# Editing a nanobody against a 14-3-3 protein

The target is tyrosine 3-monooxygenase/tryptophan 5-monooxygenase activation protein, beta polypeptide b, from Gnathostomata.

Target sequence: MDIECDLVQKAKLAEQAERYDDMAAAMKAVTEGGVELSNEERNLLSVAFKNVVGARRSSWRVISSIEQKTEGNEKKQQMAREYREKIETELQDICNDVLVSALLSLHLLNLL

Starting nanobody, numbered sequentially along its chain: EVQLVESGGGLVQAGGSLRLSCVASGISLKNDPLAWYRQPPGNERDWVATITRYGIEYADSVKGRFTVSRDNAKNTLYLQMNSLEPEDTATYYCWDMLFDIWGQGTLVTVSS

Predicted structure:
């Protein structure tokens, strides 16, 4: 009981501090507690997930544009491509990890 | 430029089968977390199935009747639907969770 309240409070603090990776970790731990999420908890998890993924999607778009614009500079283009691939790997890890937690709670699939 | 296009929907009698396809252009589906959703007439979009690097998960209502597969060479996600029931009537959508991209949907109508 107190453990879930503590995790929800940590998630709220992380949100206020704009530390969305910490927010997502706290809310993932709430989902692993095995109790159906309240409307507040579903919203916090949705906010955390959207921010974590959104930041990487935004970064992906920026680096993809740089990669396209550096045609003719082989070294810069190769560096941009490698960085884009790193971001893609982070996105895959985040989305797969959150999706597994969401399958344990069907409510998150409907929120996305 | 980036698109997901569903096809294979149509009218089918109860007990029949259909195979839906979701073809991607502008992106690769390889290793992406992908999902099928459906929207029954006049209702909200419901989760059907998800494929990730951890495996495939199905909604209870379709388990044993529907099968998801991915053909990376054709950049295509499939949904094999067997033993169709009237309640399976819906517009079916594919979703790439990595990039938050949806197809336009394909209508499946199951008659009595």
């Amino acid at each position: 009981m107190d453990i879930e309240c503590d995790l929800v409070q940590k998630a709220k603090l992380a949100e206020q501090a704009e530390r969305y990776d910490d927010m997502a970790a706290a809310m993932k731990a709430v989902t692993e507690g095995g109790v159906e999420l309240s409307n507040e908890e579903r919203n916090l998890l949705s906010v955390a997930f959207k921010n974590v993924v959104g930041a990487r999607r935004s970064s992906w778009r920026v680096i993809s544009s740089i990669e396209q614009k550096t045609e003719g500079n082989e070294k810069k283009q190769q560096m941009a491509r490698e960085y884009r691939e790193k971001i893609e790997t982070e996105l895959q890890d985040i989305c797969n990890d959150v999706l597994v937690s969401a399958l344990l709670s069907l409510h998150l699939l409907n929120l996305l | 430029e980036v698109q997901l296009v569903e096809s294979g929907g149509g009218l089918v009698q109860a007990g029949g089968s259909l195979r839906l396809s979701c073809v991607a252009s502008g992106i690769s589906l390889k290793n992406d977390p992908l999902a099928w959703y459906r929207q029954p007439p006049g209702n909200e979009r419901d989760w059907v199935a998800t494929i990730t690097r951890y495996g495939i998960e199905y909604a209870d209502s379709v388990k044993g009747r529907f099968t998801v597969s991915r053909d990376n060479a054709k950049n295509t996600l499939y949904l094999q639907m067997n033993s169709l029931e009237p309640e399976d009537t819906a517009t079916y959508y594919c979703w790439d969770m990595l990039f938050d991209i949806w197809g336009q949907g394909t209508l499946v109508t199951v008659s009595s």

All structures and binding effects described here are computed, and none is measured.

## The CDR loops against the target's helices

How does Thr52Val with Phe99Glu look for binding? Poor: predicted binding falls far below that of the starting design. In the starting binder, Thr52 in CDR2 rests on target Leu99, and Phe99 in CDR3 lies against target Trp60. The variant has no reliable pose. Replacing an aromatic ring with a charge beside tryptophan could be costly, but the two edits cannot be judged apart.

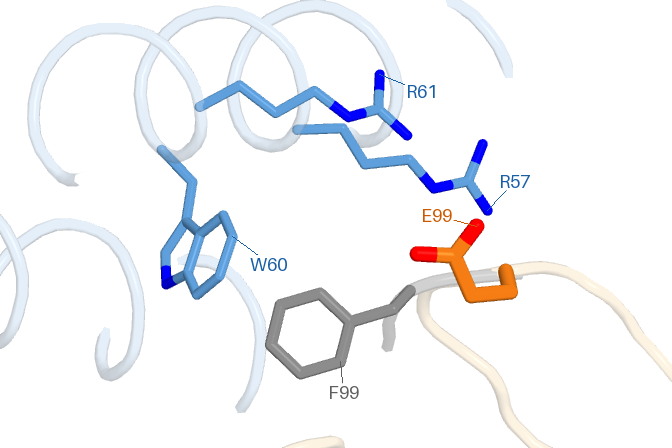
Phe99Glu is shown with the old side chain in gray, the new one in orange, and target Arg57, Trp60 and Arg61 in blue. Throughout, dashed lines are the polar contacts of just the one model drawn; the text counts only contacts that most of the models share.

Up, down, or flat: predicted binding after Thr50Asp? Down. Binder Thr50 in CDR2 only grazes target Leu99 and Leu103, and the variant cannot be placed with confidence. Even a light contact may be sensitive to chemistry, since leucines offer a carboxylate nothing to replace the water it sheds.

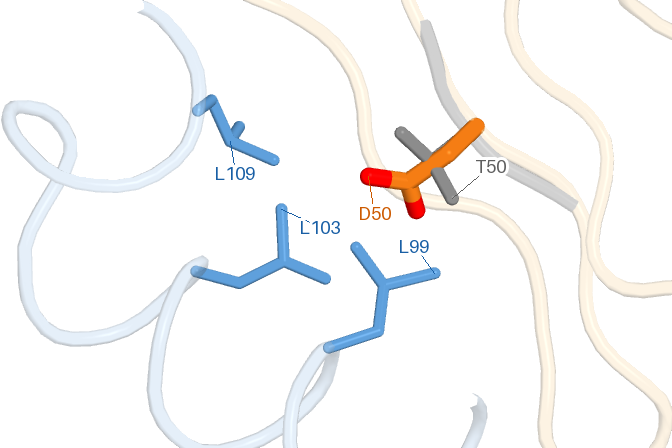
Thr50Asp is laid onto the earlier design's pose, beside target Leu99, Leu103 and Leu109.

What happens when the binder carries Pro33Asn and Phe99Glu? Predicted binding deteriorates sharply. The edits remove the CDR1 proline that meets target Leu99 and the ring that meets target Trp60, and no dependable pose emerges. Both variants with Phe99Glu fare very badly, which casts suspicion on the glutamate without isolating it.

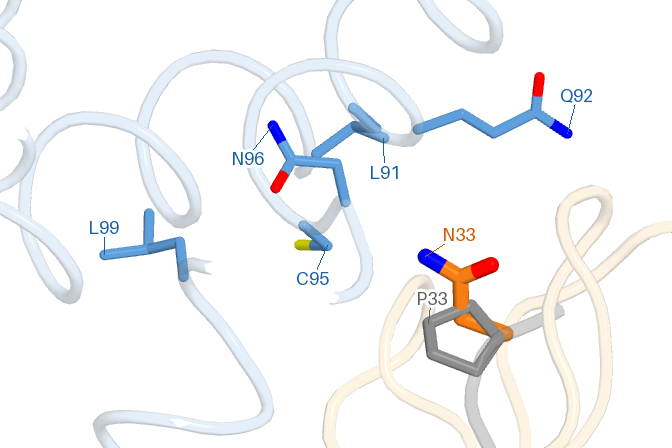
Pro33Asn appears with target Gln92, Cys95, Asn96 and Leu99.

What is the likely effect of Thr52Leu with Asp100Tyr? A predicted loss in binding. Binder Thr52 sits against target Leu99, and binder Asp100 in CDR3 against target Arg57. Both replacements are bulkier, so crowding is plausible, but the pose is too uncertain to show it.

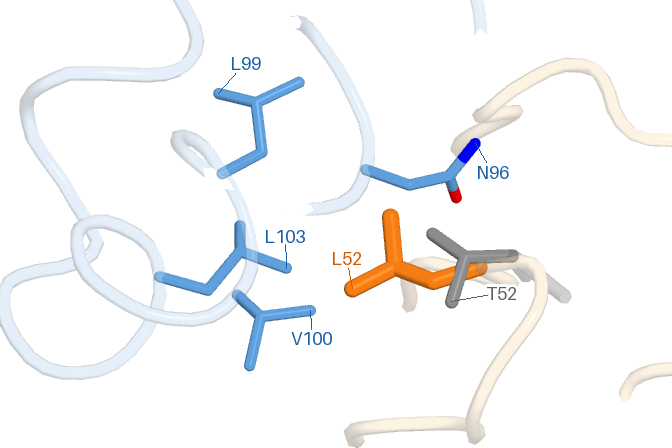
Thr52Leu appears with target Asn96, Leu99, Val100 and Leu103.

Is the variant with Asn31Leu and Phe99His predicted to bind more strongly? No, it appears comparable. Binder Asn31 in CDR1 brushes target Gln92 and Asn96, whereas Leu31 makes a backbone hydrogen bond to Gln92. The histidine still lies against target Trp60, suggesting that another ring can serve there. The pose shifts, however, parting binder Trp47 from target Leu109 and binder Met97 from target Phe49, so gains and losses may cancel.

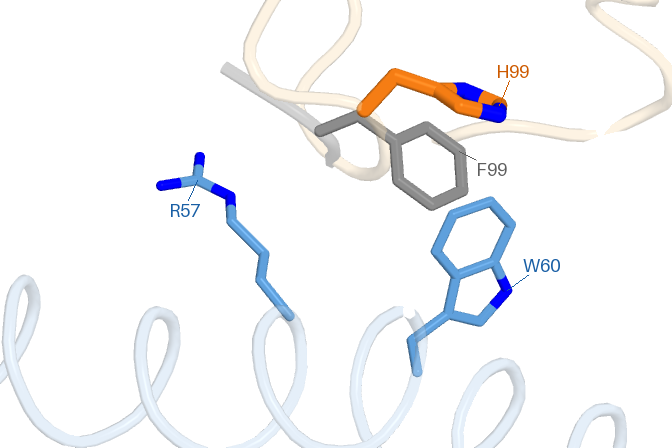
Phe99His is drawn beside target Arg57 and Trp60.

How does Asp100Arg look for binding? Unremarkable, with predicted binding about unchanged. The arginine keeps the contact with target Arg57, though it brings like charges together. It also reaches target Leu112 and hydrogen-bonds to its backbone. Elsewhere, CDR1 gains hydrogen bonds to target Gln92 and Asn96, while binder Tyr37 loses its bond to the backbone of target Leu109. This seems an even trade.

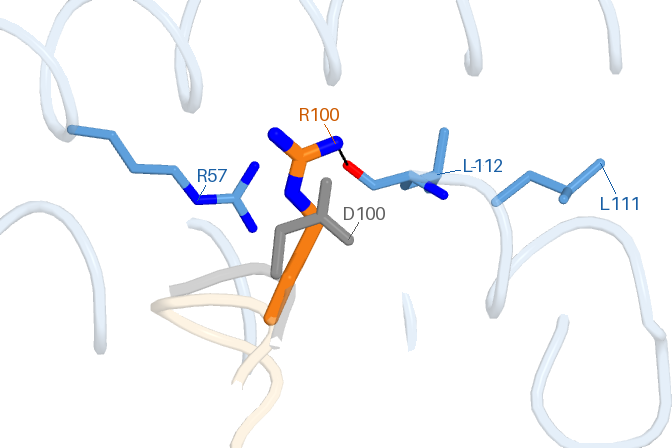
Asp100Arg is drawn with target Arg57, Leu111 and Leu112.

Does predicted binding go up, go down or stay flat after Pro33Tyr? It stays flat. The tyrosine keeps proline's contact with target Leu99 and adds packing and hydrogen bonds at target Cys95 and Asn96, while binder Glu57 loses touch with target Leu103. Extra contacts need not bring a net benefit, and the starting sequence remains the best design so far.

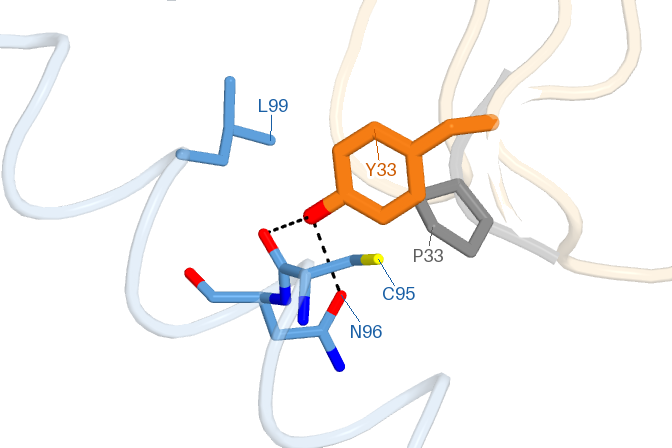
Pro33Tyr is shown with target Cys95, Asn96 and Leu99.

What happens when the binder carries Ser28Pro and Thr52Ser? Predicted binding improves. Binder position 28 in CDR1 has no lasting target contact before or after. Ser52 only skims target Asn96 and Leu99, where threonine rested on the leucine, and binder Asp100 loosens from target Arg57. These contacts do not explain the gain. Proline might stiffen CDR1, or serine might leave room for its neighbors to settle. Both edits are carried forward in the best design so far.

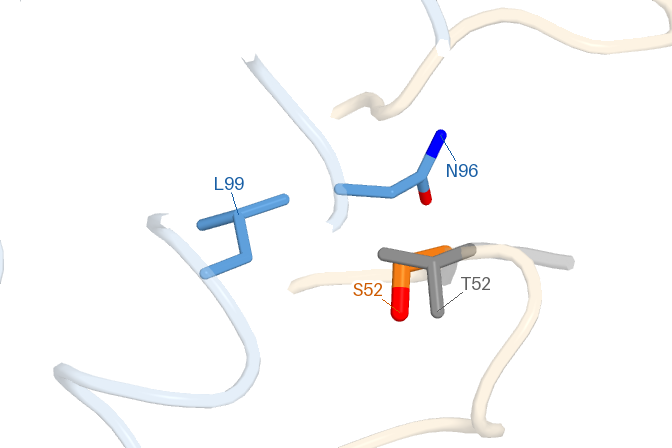
Thr52Ser is shown with target Asn96 and Leu99.

## The surface around target Cys95, Asn96 and Leu99

What is the likely effect of Pro33Phe with Tyr54Met? An expected loss in binding. In the best design so far, Pro33 now lies on target Cys95 and Asn96, and Tyr54 in CDR2 covers target Asn96 and Val100. The phenylalanine meets target Leu99 instead, the methionine hardly reaches tyrosine's partners, and binder Arg53 loses its backbone hydrogen bond to Asn96. A poorer fit around that asparagine may be responsible.

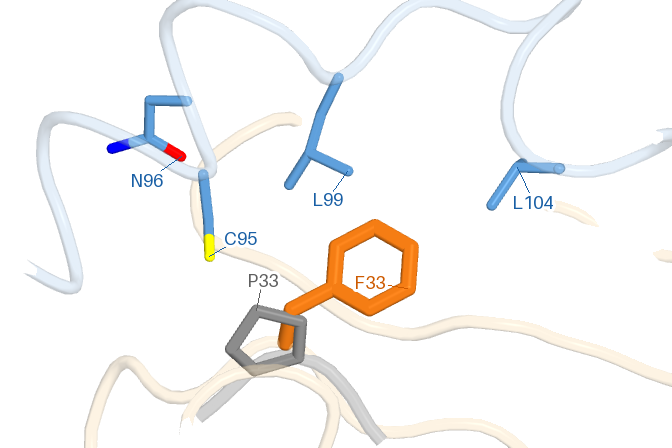
Pro33Phe appears with target Cys95, Asn96, Leu99 and Leu104.

Is the Met97Phe variant predicted to bind more strongly? No, it is predicted to bind more weakly. Binder Met97 in CDR3 nestles among target Phe49, Cys95 and Leu99. Phenylalanine preserves the backbone hydrogen bond to target Arg57 but packs only against Leu99. Both side chains are hydrophobic, so shape is the likely difference: a flexible chain can follow a surface that a rigid ring cannot.

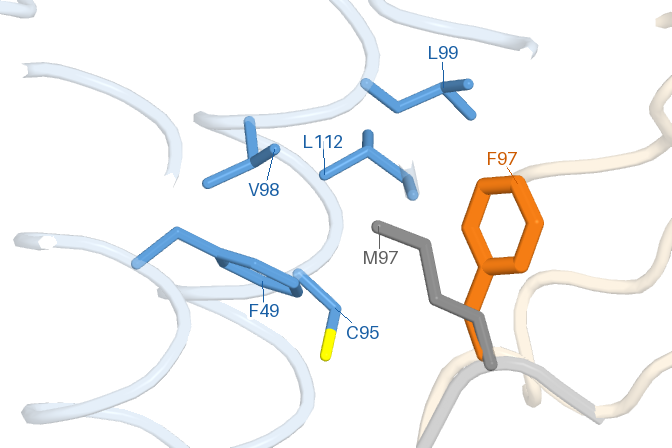
Met97Phe is drawn among target Phe49, Cys95, Val98, Leu99 and Leu112.

How does Pro33Asn with Ser52Pro look for binding? Very poor, with a large predicted loss. Binder Asn33 touches target Cys95 and Leu99 and hydrogen-bonds to Asn96, but Pro52 gives up serine's light contacts. The salt bridge from binder Arg53 to target Asp93 also disappears. A proline next to Arg53 may distort CDR2, although either edit could contribute.

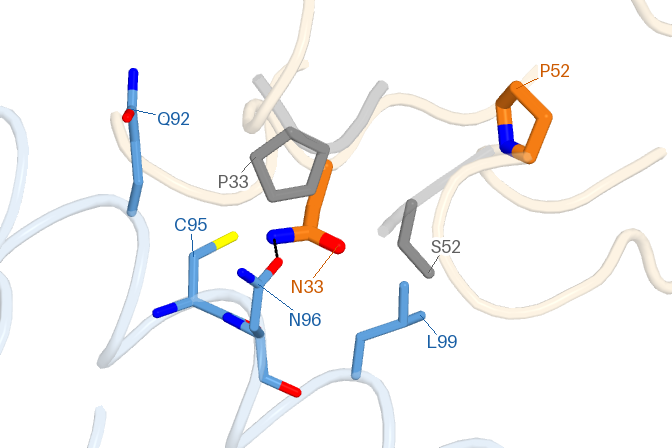
Pro33Asn and Ser52Pro appear with target Gln92, Cys95, Asn96 and Leu99.

Up, down, or flat: predicted binding after Pro33Tyr with Asp100Ser? Far down. The tyrosine keeps proline's partners, reaches target Val100 and hydrogen-bonds to target Asn96, while the serine, like the aspartate, makes only glancing contact. The pose shifts, separating binder Trp47 from target Leu103 and binder Thr50 from target Leu99, and breaking binder Arg53's backbone bond to Asn96. Pro33Tyr alone is neutral in the starting design, but the background now differs, so the serine cannot simply take the blame.

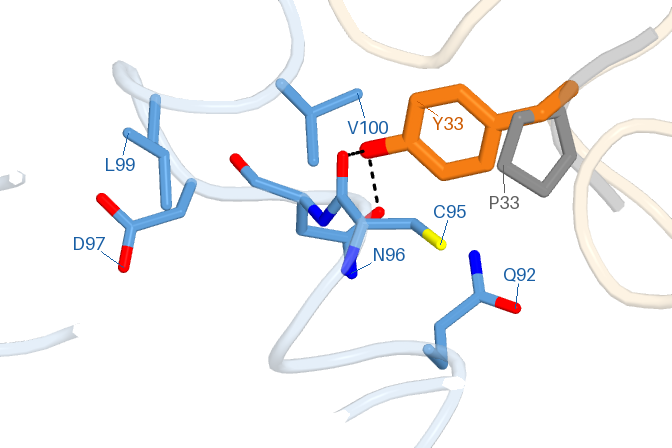
Pro33Tyr is drawn with target Cys95, Asn96, Leu99 and Val100.

## CDR3 beside target Arg57 and Leu91

What happens when the binder carries Asp100Trp? Predicted binding deteriorates greatly. Binder Asp100 only grazes target Arg57, yet tryptophan here leaves no trustworthy pose. Since arginine is tolerated in the starting design, rigid bulk seems a likelier cause than the missing negative charge. The variant containing Asp100Tyr fits that reading.

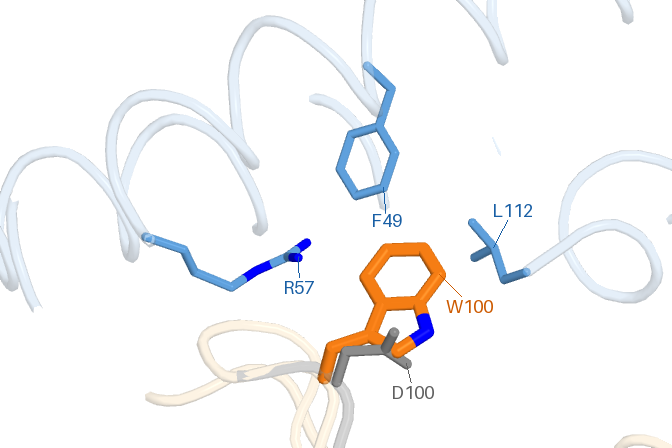
Asp100Trp is shown with target Phe49, Arg57 and Leu112.

What is the likely effect of Leu98Gln with Asp100Glu? A predicted loss in binding. Binder Leu98 lies across target Leu91, Gln92 and Cys95. Glutamine retains only Leu91 among these, along with the backbone hydrogen bond to target Arg57. The glutamate settles against Arg57 and binder Arg53 against target Asp93, but binder Trp47 leaves target Leu103. The lost packing may outweigh the additions.

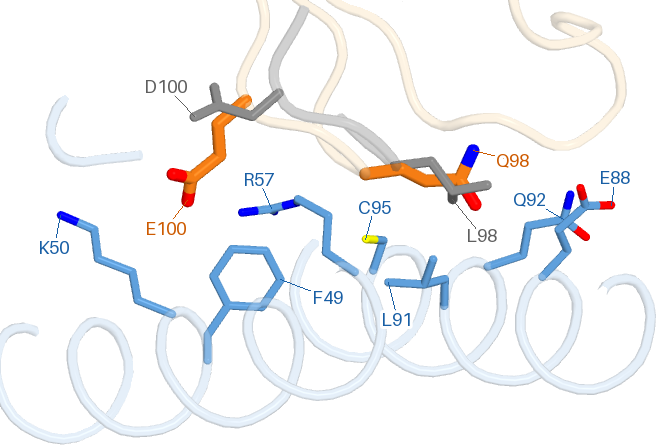
Leu98Gln and Asp100Glu appear with target Arg57, Leu91, Gln92 and Cys95.

Is the Leu98Thr variant predicted to bind more strongly? Yes, it is. Threonine keeps the same contacts as glutamine, the backbone bond to target Arg57 and packing on target Leu91, so these alone do not explain the gain. Elsewhere, binder Asp32 gains a hydrogen bond to target Gln92, and binder Phe99 reaches target Glu88. The shorter side chain may let these residues approach. Leu98Thr joins the best design so far.

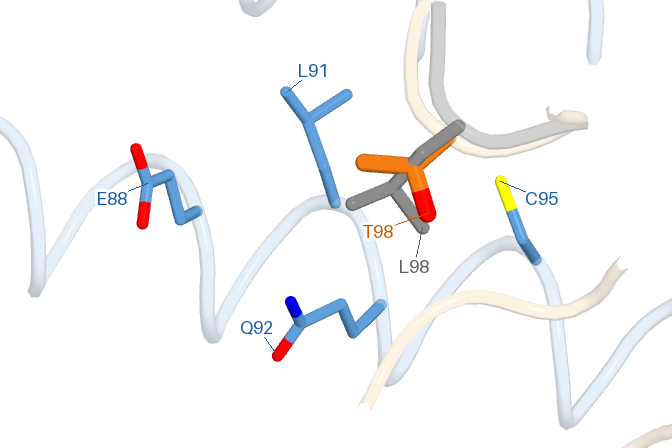
Leu98Thr is shown with target Glu88, Leu91, Gln92 and Cys95.

## The rim and center of the interface

How does Ile27Pro with Ser52Asn look for binding? Poor: predicted binding drops steeply. Binder Ile27 in CDR1 leans on target Trp60, and proline loses that contact. Binder Asn52 brushes target Asn96 and Ser101, where serine brushed Asn96 and Leu99. Lost hydrophobic cover on Trp60 is a plausible cause, though the larger residue at 52 may also matter.

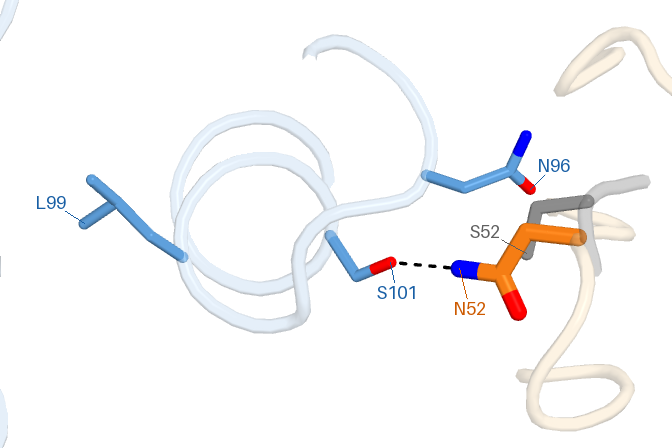
Ser52Asn is drawn with target Asn96, Leu99 and Ser101.

Up, down, or flat: predicted binding after Glu57Arg with Met97Trp? Far down. In CDR2, position 57 moves from target Leu103 to Leu106. The tryptophan keeps target Cys95 and Arg57 but exchanges Phe49 and Leu99 for Val53, Val98, Leu109 and Leu112. The pose shifts, and despite new CDR1 and CDR2 contacts, the binder's framework loses its hold: Tyr37 no longer bonds to target Leu109, and Trp47 leaves target Leu106 and Leu109. The large ring may displace the framework, though its effect is not isolated.

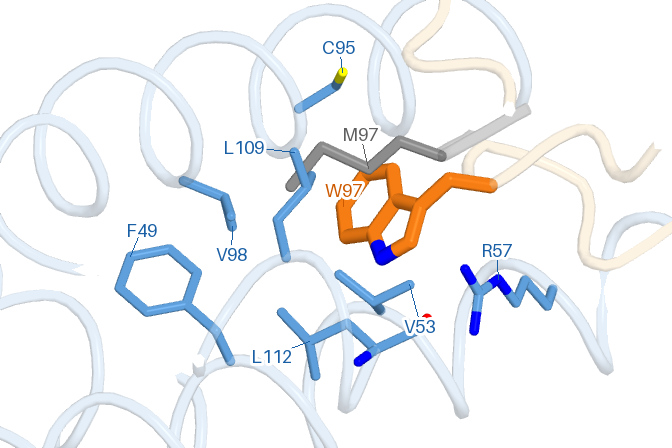
Met97Trp appears among target Phe49, Val53, Cys95, Val98, Leu109 and Leu112.

What happens when the binder carries Arg53Lys? Predicted binding stays about level. Lysine retains the packing and backbone hydrogen bond at target Asn96 but loses the salt bridge to target Asp93. The bridge therefore seems dispensable, and its loss alone is unlikely to explain the result for Pro33Asn with Ser52Pro. Arg53 is kept.

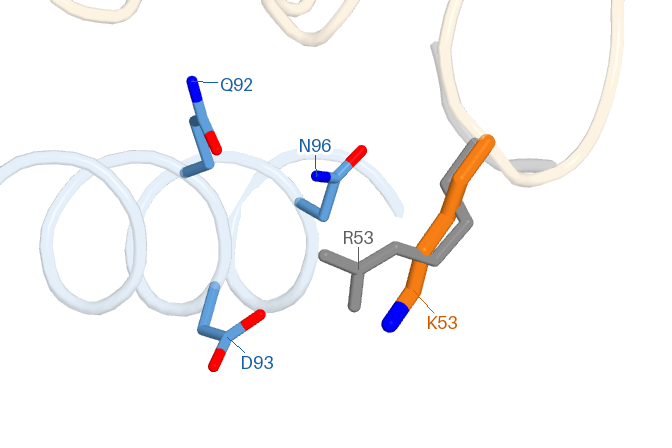
Arg53Lys is shown with target Gln92, Asp93 and Asn96.

## The whole interface

The best design overall carries Ser28Pro, Thr52Ser and Leu98Thr. It is predicted to bind far better than the start, and its interface is modelled with moderate confidence.

Final sequence: EVQLVESGGGLVQAGGSLRLSCVASGIPLKNDPLAWYRQPPGNERDWVATISRYGIEYADSVKGRFTVSRDNAKNTLYLQMNSLEPEDTATYYCWDMTFDIWGQGTLVTVSS

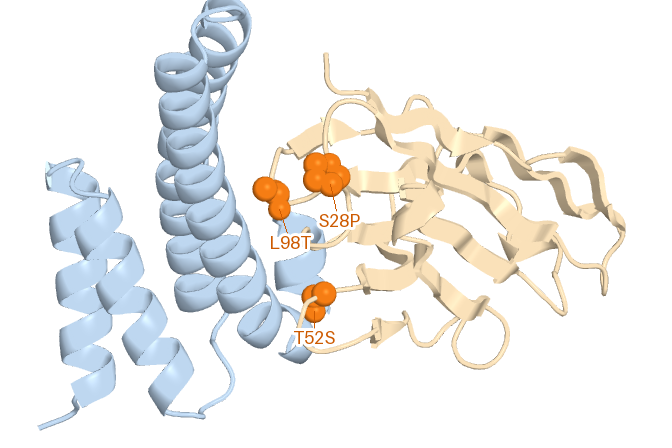
The final complex shows the target in pale blue and the binder in pale orange, with side chains that differ from the start as orange spheres.

The predictions favor a binder that fits this target's hydrophobic helical surface without crowding it. In CDR3, that means flexible methionine at 97 against target Phe49, Cys95 and Leu99, compact threonine at 98 against target Leu91, and probably a ring at 99 against target Trp60. The backbones of binder residues 97 and 98 hydrogen-bond to target Arg57.

In the favored design, binder Pro33, Arg53 and Tyr54 surround target Asn96, with lysine an acceptable alternative at 53. Binder Ile27 covers target Trp60, and Asp32 bonds to target Gln92. Small serine at 52 and proline at 28 are supported only as a pair. The binder's aromatic Tyr37, Trp47 and Trp95 engage target Leu106, Leu109 and Leu112 between them, though no edit tests them directly.

The predictions argue against aspartate at binder position 50, large rings at 97 or 100 and, less certainly, glutamate at 99 or anything larger than threonine at 52. They favor preserving the fit across loops and framework over adding contacts at any one side chain.